Client: The target is a ketosteroid isomerase from Pseudomonadota: MLSRKYVHSQNKEGWLGLFAENGIIEDPIGKSPLDPAGNGHRTPAEREAFWDNNIAKSATVINIHQSYAAGSECANHVTLTIEMDLDGKRFKQEVNGIFTYHVDDAGKLLSLRGYWELEAAAKTLQSCE

The starting minibinder is: MSEEERKEREKLKETLKEIVEAMKRMGPDAPVSSYYLAVILVALRMNDTELAEELAREFEAAR

Computed backbone of the complex, before any changes:
């Protein structure tokens, strides 16, 4: 899966290039502190900001437990392990959820949607001691 | 709640104290991603609403 490959290698240009011009990111879906309006990230600039704010500043490991494809869509059950460095100390959290992908006829992402809750991720916060 | 759940909540509270102390040492101009701040603030609101709002005022205003 190319999205996981580019995240693991921190390849910003490759990852952004997966998206159709009108591709949407909803991660997580709906209103949240990460998306107060709940409208998703719909423009190239908004998708770039999503990378810069969320993916580029952390060490994210994507573990895909199961993958199910149907037509031009795919749904993955994954765990994202996300580490952060705060003042020289390392902490981690986990996102457990379903991530869905929908591609157009050219194979470009029309949507990337994450089905998970911030409250659940918050409970996983721990030190990397 | 179970004893295991209570221990996990206490461990989370200890981790949050460490996180808040680290963020305060870095200062509100430190490069903390929106993703980290959102999850940290949610965790704080679940455990200490006053501290959560204090941290939010300091760090969200700097963005």
């Amino acid at each position: 899966m190319l999205s996981r490959k580019y995240v693991h290698s921190q390849n910003k240009e490759g990852w952004l290039g997966l998206f159709a011009e009108n591709g949407i990111i909803e991660d997580p879906i709906g209103k949240s502190p990460l998306d107060p309006a709940g409208n998703g990230h719909r423009t190239p600039a908004e998708r770039e900001a999503f990378w810069d704010n969320n993916i580029a500043k952390s060490a994210t490991v994507i573990n895909i437990h199961q993958s199910y494809a149907a037509g031009s869509e795919c749904a993955n059950h994954v765990t994202l392990t996300i580490e952060m460095d705060l003042d020289g100390k390392r902490f981690k959290q986990e996102v457990n959820g379903i991530f869905t992908y929908h591609v157009d006829d050219a194979g470009k992402l029309l949507s990337l949607r994450g089905y998970w809750e911030l409250e659940a991720a918050a409970k996983t916060l721990q030190s990397c001691e | 709640m179970s004893e295991e759940e209570r221990k996990e909540r206490e461990k989370l509270k200890e981790t949050l104290k460490e996180i808040v102390e680290a963020m305060k040492r870095m200062g509100p101009d430190a490069p903390v991603s929106s993703y980290y701040l959102a999850v940290i603030l949610v965790a704080l609101r679940m455990n200490d609403t006053e501290l959560a709002e204090e941290l939010a005022r300091e760090f969200e205003a700097a963005r």

Where do they meet?

Consultant: The binder's first helix lies against target L86, D87 and F91. Its second runs from target N54 across strand residues I82, M84 and Q93 to the helical stretch L118–K123. All structures and binding changes here are computed, with no measurement to confirm them.

Client: Take S33W+V42K. Binder loop residue S33 touches target K57; V42, in the second helix, touches target L118, E119 and A122. Where does this mutant land?

Consultant: Far below the start, by prediction. No reliable bound structure emerges. Either larger side chain might crowd the interface.

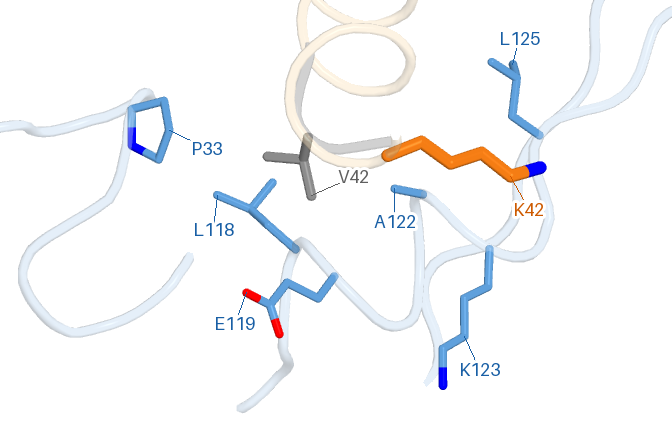
V42K near target L118, E119 and A122, with the old side chain gray, the new orange and target residues blue. Only one of the repeated predictions is pictured each time, with dashes for its possible hydrogen bonds; the text counts only contacts that most of the models share.

Client: How does R25L+V42H affect recognition? Binder R25, in the first helix, forms a salt bridge with target D87.

Consultant: Predicted recognition suffers, again without a dependable pose. Both mutants enlarge binder position 42, suggesting limited room there.

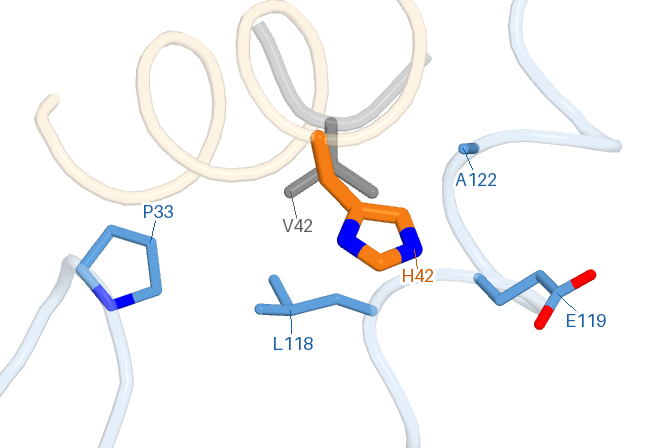
V42H near target L118, E119 and A122.

Client: In the second helix, binder V39 touches target Q93, A121, A122 and L125; M46 touches target E119 and K123. Is V39A+M46E better, worse or a tie?

Consultant: A predicted tie. Alanine keeps only target A122, and glutamate sits near the like-charged target E119. New contacts elsewhere may compensate. The start remains the running best.

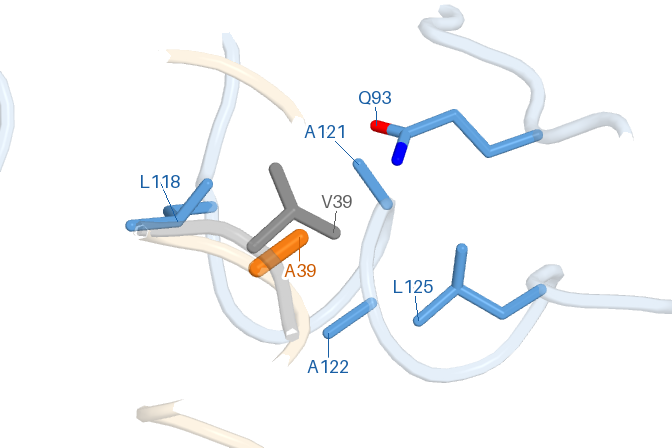
V39A near target Q93, A121, A122 and L125.

Client: How does T15V+Y35I alter the interaction? Binder T15 touches target F91 and Q126; Y35 touches target L34, N54, I82, V95 and W116.

Consultant: The modelled interaction is about unchanged, so neither is kept. Valine retains threonine's contacts. Isoleucine keeps target L34 and N54, adding a backbone hydrogen bond to the latter, so the ring seems dispensable.

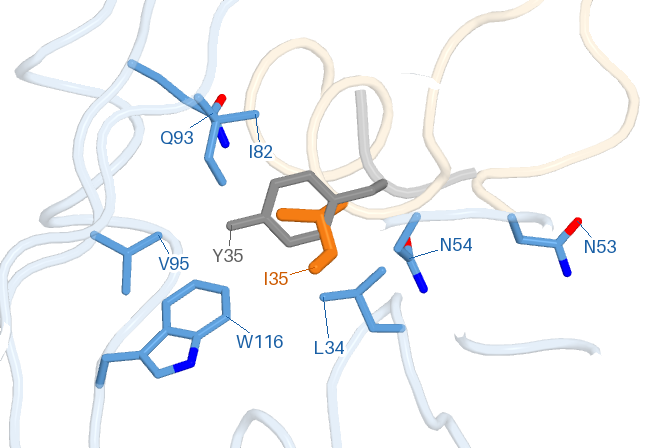
Y35I near target L34, N54, I82 and W116.

Client: Y35Q+Y36F also changes binder Y36, which rests on target E83 and M84. Stronger or weaker?

Consultant: Much stronger in prediction, making it the running best. Glutamine hydrogen-bonds to target Q93 and, through a backbone bond, N54. Phenylalanine additionally reaches target I82, K92, Q93 and L125. Losing the hydroxyl may let the ring settle against nonpolar surfaces, though the mutations' shares are inseparable.

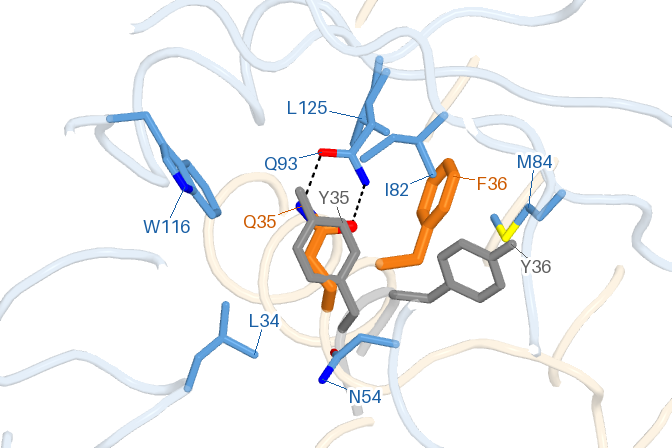
Y35Q+Y36F near target N54, I82, M84, Q93 and L125.

Client: Binder loop residue V32 touches target M84 and L86; S34 touches target N53 and shares a backbone hydrogen bond with it. Where does V32I+S34D land?

Consultant: Above the running best in prediction, and both carry forward. Isoleucine keeps both partners, perhaps filling that greasy patch better. Aspartate retains the backbone bond and may stabilise the start of the second helix.

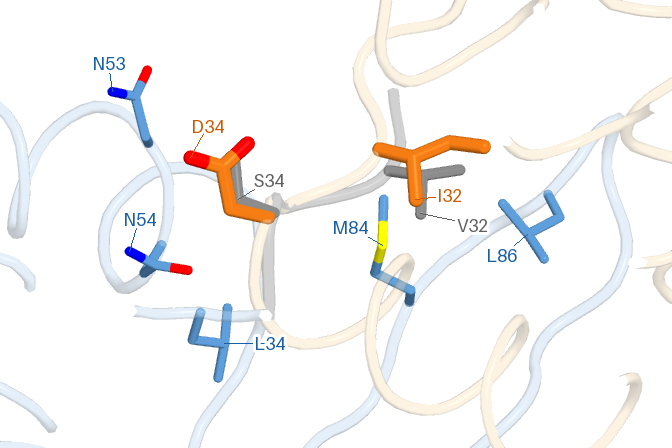
V32I+S34D near target N53, M84 and L86.

Client: What does F36Y+V42A do to recognition? Binder F36 spans target I82–M84, F91–Q93 and L125; V42 still meets target L118, E119 and A122.

Consultant: It is predicted to suffer. Tyrosine hydrogen-bonds to the target backbone but packs against fewer residues, while alanine only grazes target L118 and A122. Lost packing at either position could be responsible.

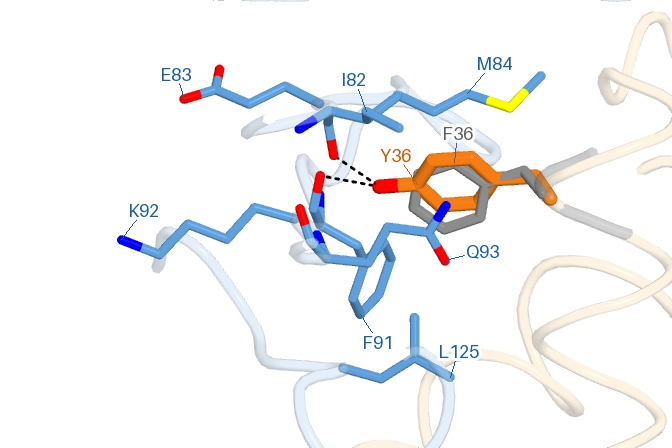
F36Y near target I82, M84, F91 and Q93.

Client: How would you tag L16I+V39I? Binder L16 grazes target L125, and V39 sits between target Q93 and A122.

Consultant: Worse, as modelled. Binder I16 makes no lasting contact. I39 adds target W116 and L118, but binder Q35 loses its hydrogen bond to target Q93, possibly through crowding.

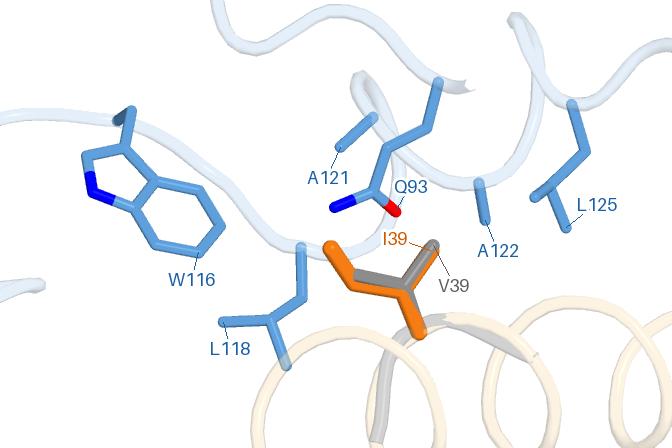
V39I near target Q93, W116, L118 and A122.

Client: How does D34S+V39H change the interaction? Binder D34 holds the backbone bond to target N53, and V39 is as before.

Consultant: The predicted interaction is greatly diminished. Serine keeps that bond. Histidine hydrogen-bonds to target Q93, while binder Q35 loses both target Q93 and W116. With alanine tolerated and both larger residues disrupting binder Q35, position 39 appears size-limited.

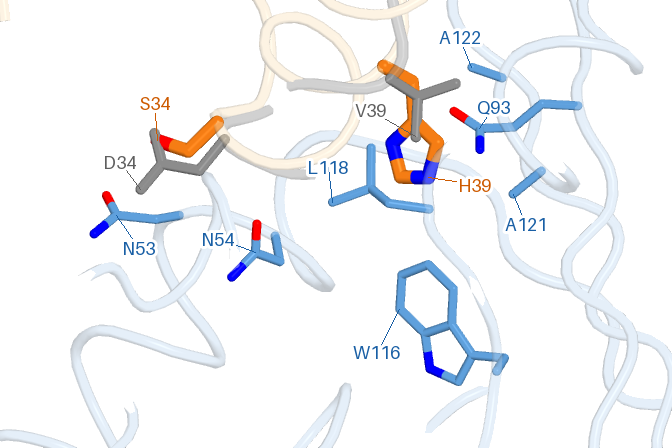
D34S+V39H near target N53, Q93 and W116.

Client: Binder I32 touches target M84 and L86; M46 now touches target K123. Is I32M+M46F stronger or weaker?

Consultant: Weaker, by prediction. Methionine loses target L86, and phenylalanine trades target K123 for E119, whose carboxylate is a poor partner for a nonpolar ring. Either could matter.

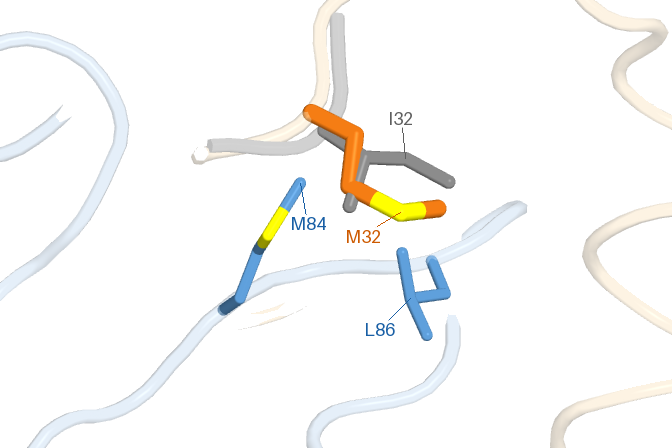
I32M near target M84 and L86.

Client: Where does L16V+R25M land? Binder L16 skims target L125; R25 pairs with target D87.

Consultant: On par in prediction, so it isn't adopted. Valine still skims target L125, and methionine touches target D87 without a salt bridge. That charge pair appears optional.

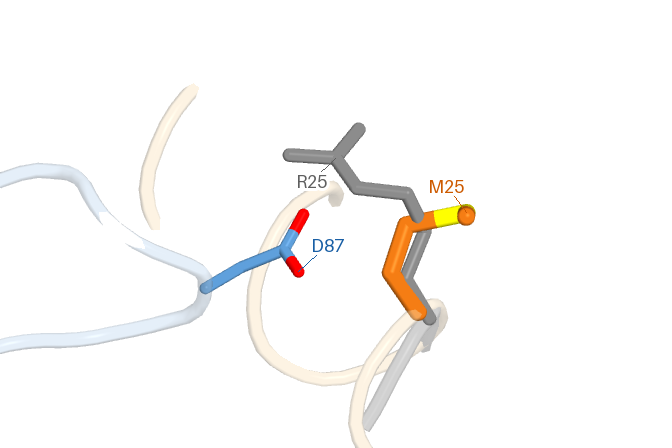
R25M beside target D87.

Client: In the first helix, binder L12 touches target L125; E18 touches target F91 and forms a salt bridge with K89. How does L12F+E18Q affect recognition?

Consultant: Predicted recognition is essentially the same, and the running best stays. Phenylalanine shifts to target A122 and K123. Glutamine keeps target F91, so this salt bridge also seems expendable.

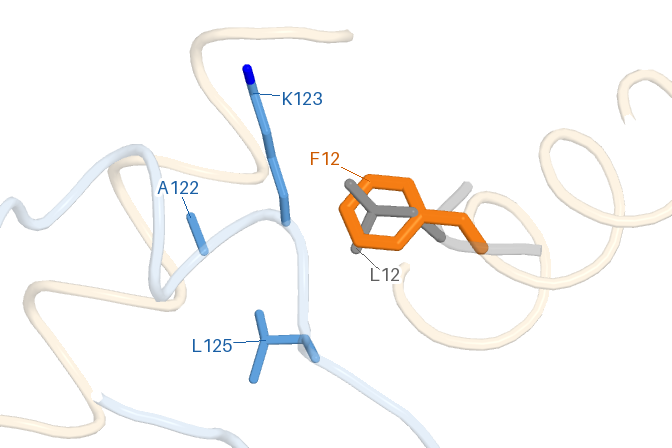
L12F near target A122, K123 and L125.

Client: Better, worse or tie for V42T+N47V? Binder V42 meets target L118, E119 and A122; N47 has no lasting contact.

Consultant: Better in prediction, and this becomes the running best. Threonine keeps all three partners; binder V47 has none. Threonine preserves valine's shape and may suit the polar surroundings of target E119, but the contacts don't explain the gain.

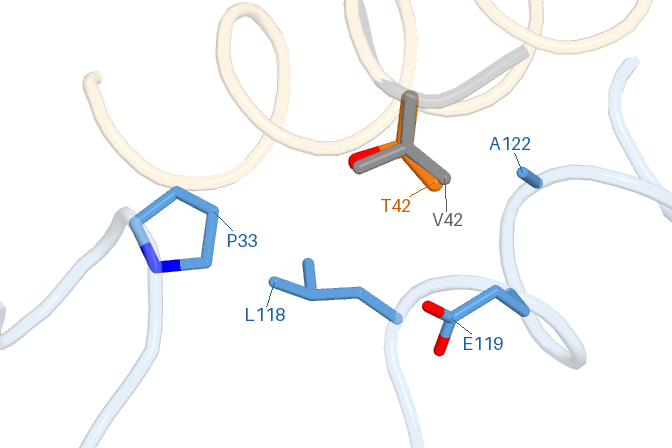
V42T near target L118, E119 and A122.

Client: What does M23L+I40V do to the interaction? Binder M23 has no regular target partner; I40 brushes target L86 and L125.

Consultant: It diminishes it, in the model. The new residues touch target L86 and L125 respectively, but binder I19 loses both. The helices may sit differently.

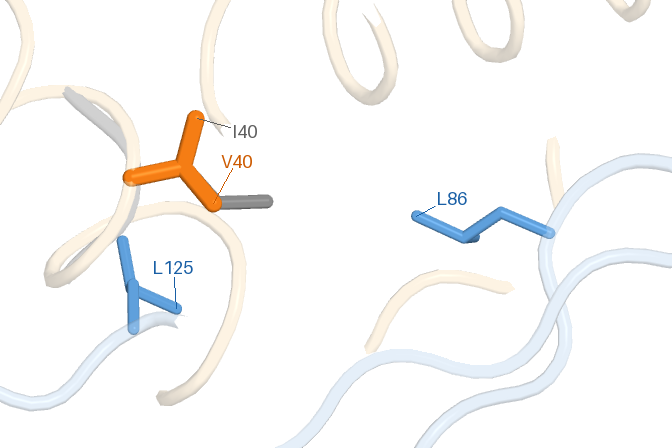
I40V near target L86 and L125.

Client: In the second helix, binder L41 makes no sustained target contact, and A43 rests on target A122. Is L41A+A43G stronger or weaker?

Consultant: The prediction is weaker. Binder A41 stays clear, glycine scarcely reaches target A122, and binder T42 loses it. Glycine may loosen the helix, and trimming leucine may weaken the binder's own packing.

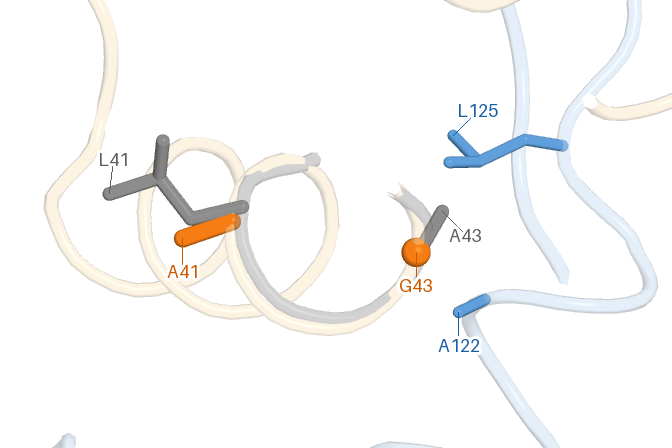
L41A+A43G, with target A122 and L125.

Client: Where does T49L+R57E land? Both binder residues lie in the third helix, without steady target contacts.

Consultant: On par, by prediction, so neither is retained. The replacements make no steady contacts either, which probably explains it.

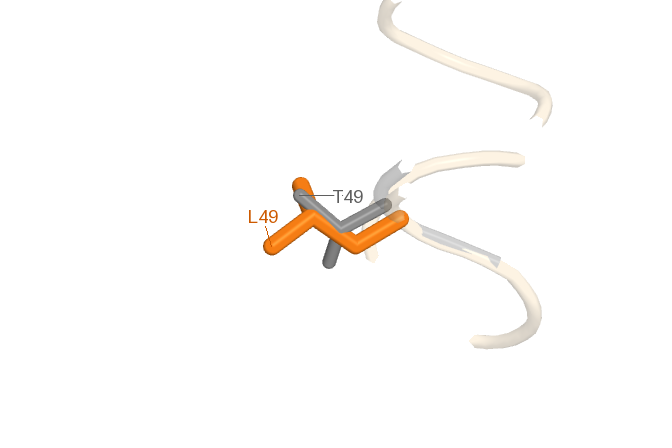
T49L, with no target residue close enough to draw.

Client: And recognition with I40V+L41A? Binder I40 brushes target L86 and L125, while L41 stays off the target.

Consultant: Computed recognition suffers. Valine only skims target L125, alanine stays clear, and binder F36 gains target L86 but loses I82, E83 and K92. Every mutant trimming binder position 40 or 41 fares worse, hinting that they support the interface, though neither changes alone.

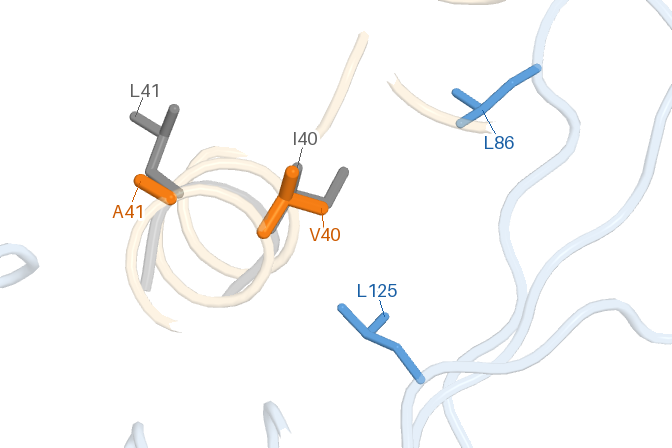
I40V+L41A, with target L86 and L125.

Client: Which design is best overall?

Consultant: The one carrying V32I+S34D+Y35Q+Y36F+V42T+N47V, predicted to bind far better than the start: MSEEERKEREKLKETLKEIVEAMKRMGPDAPISDQFLAVILTALRMVDTELAEELAREFEAAR

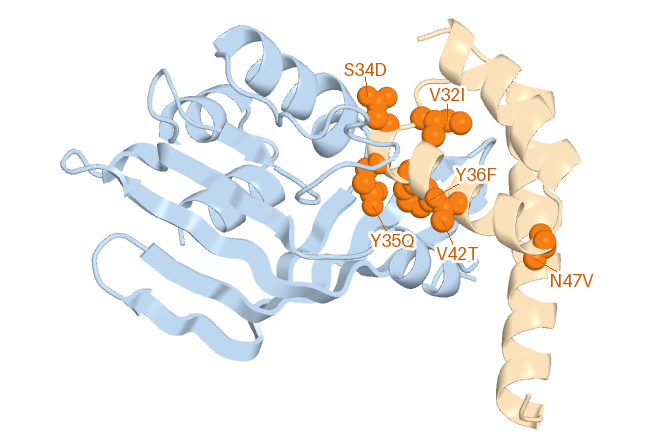
The final complex, target pale blue and binder pale orange, with side chains that differ from the start as orange spheres.

Client: So what does this target want?

Consultant: The predictions favor a nonpolar centre with well-placed hydrogen bonds. On the binder, that means phenylalanine at 36 across the target's strands, isoleucine at 32 against target M84 and L86, and glutamine at 35 bonding to target Q93. Aspartate at 34 keeps the backbone bond to target N53, while binder I19, A22 and M26 cover target L86.

Facing target A122, they favor compact binder residues: valine at 39, threonine at 42 and alanine at 43. They disfavor bulk at 39 or 42, glycine at 43 and trimming at 40 or 41, while the first helix's salt bridges look negotiable. Because mutations come in pairs, each single-position preference remains an inference.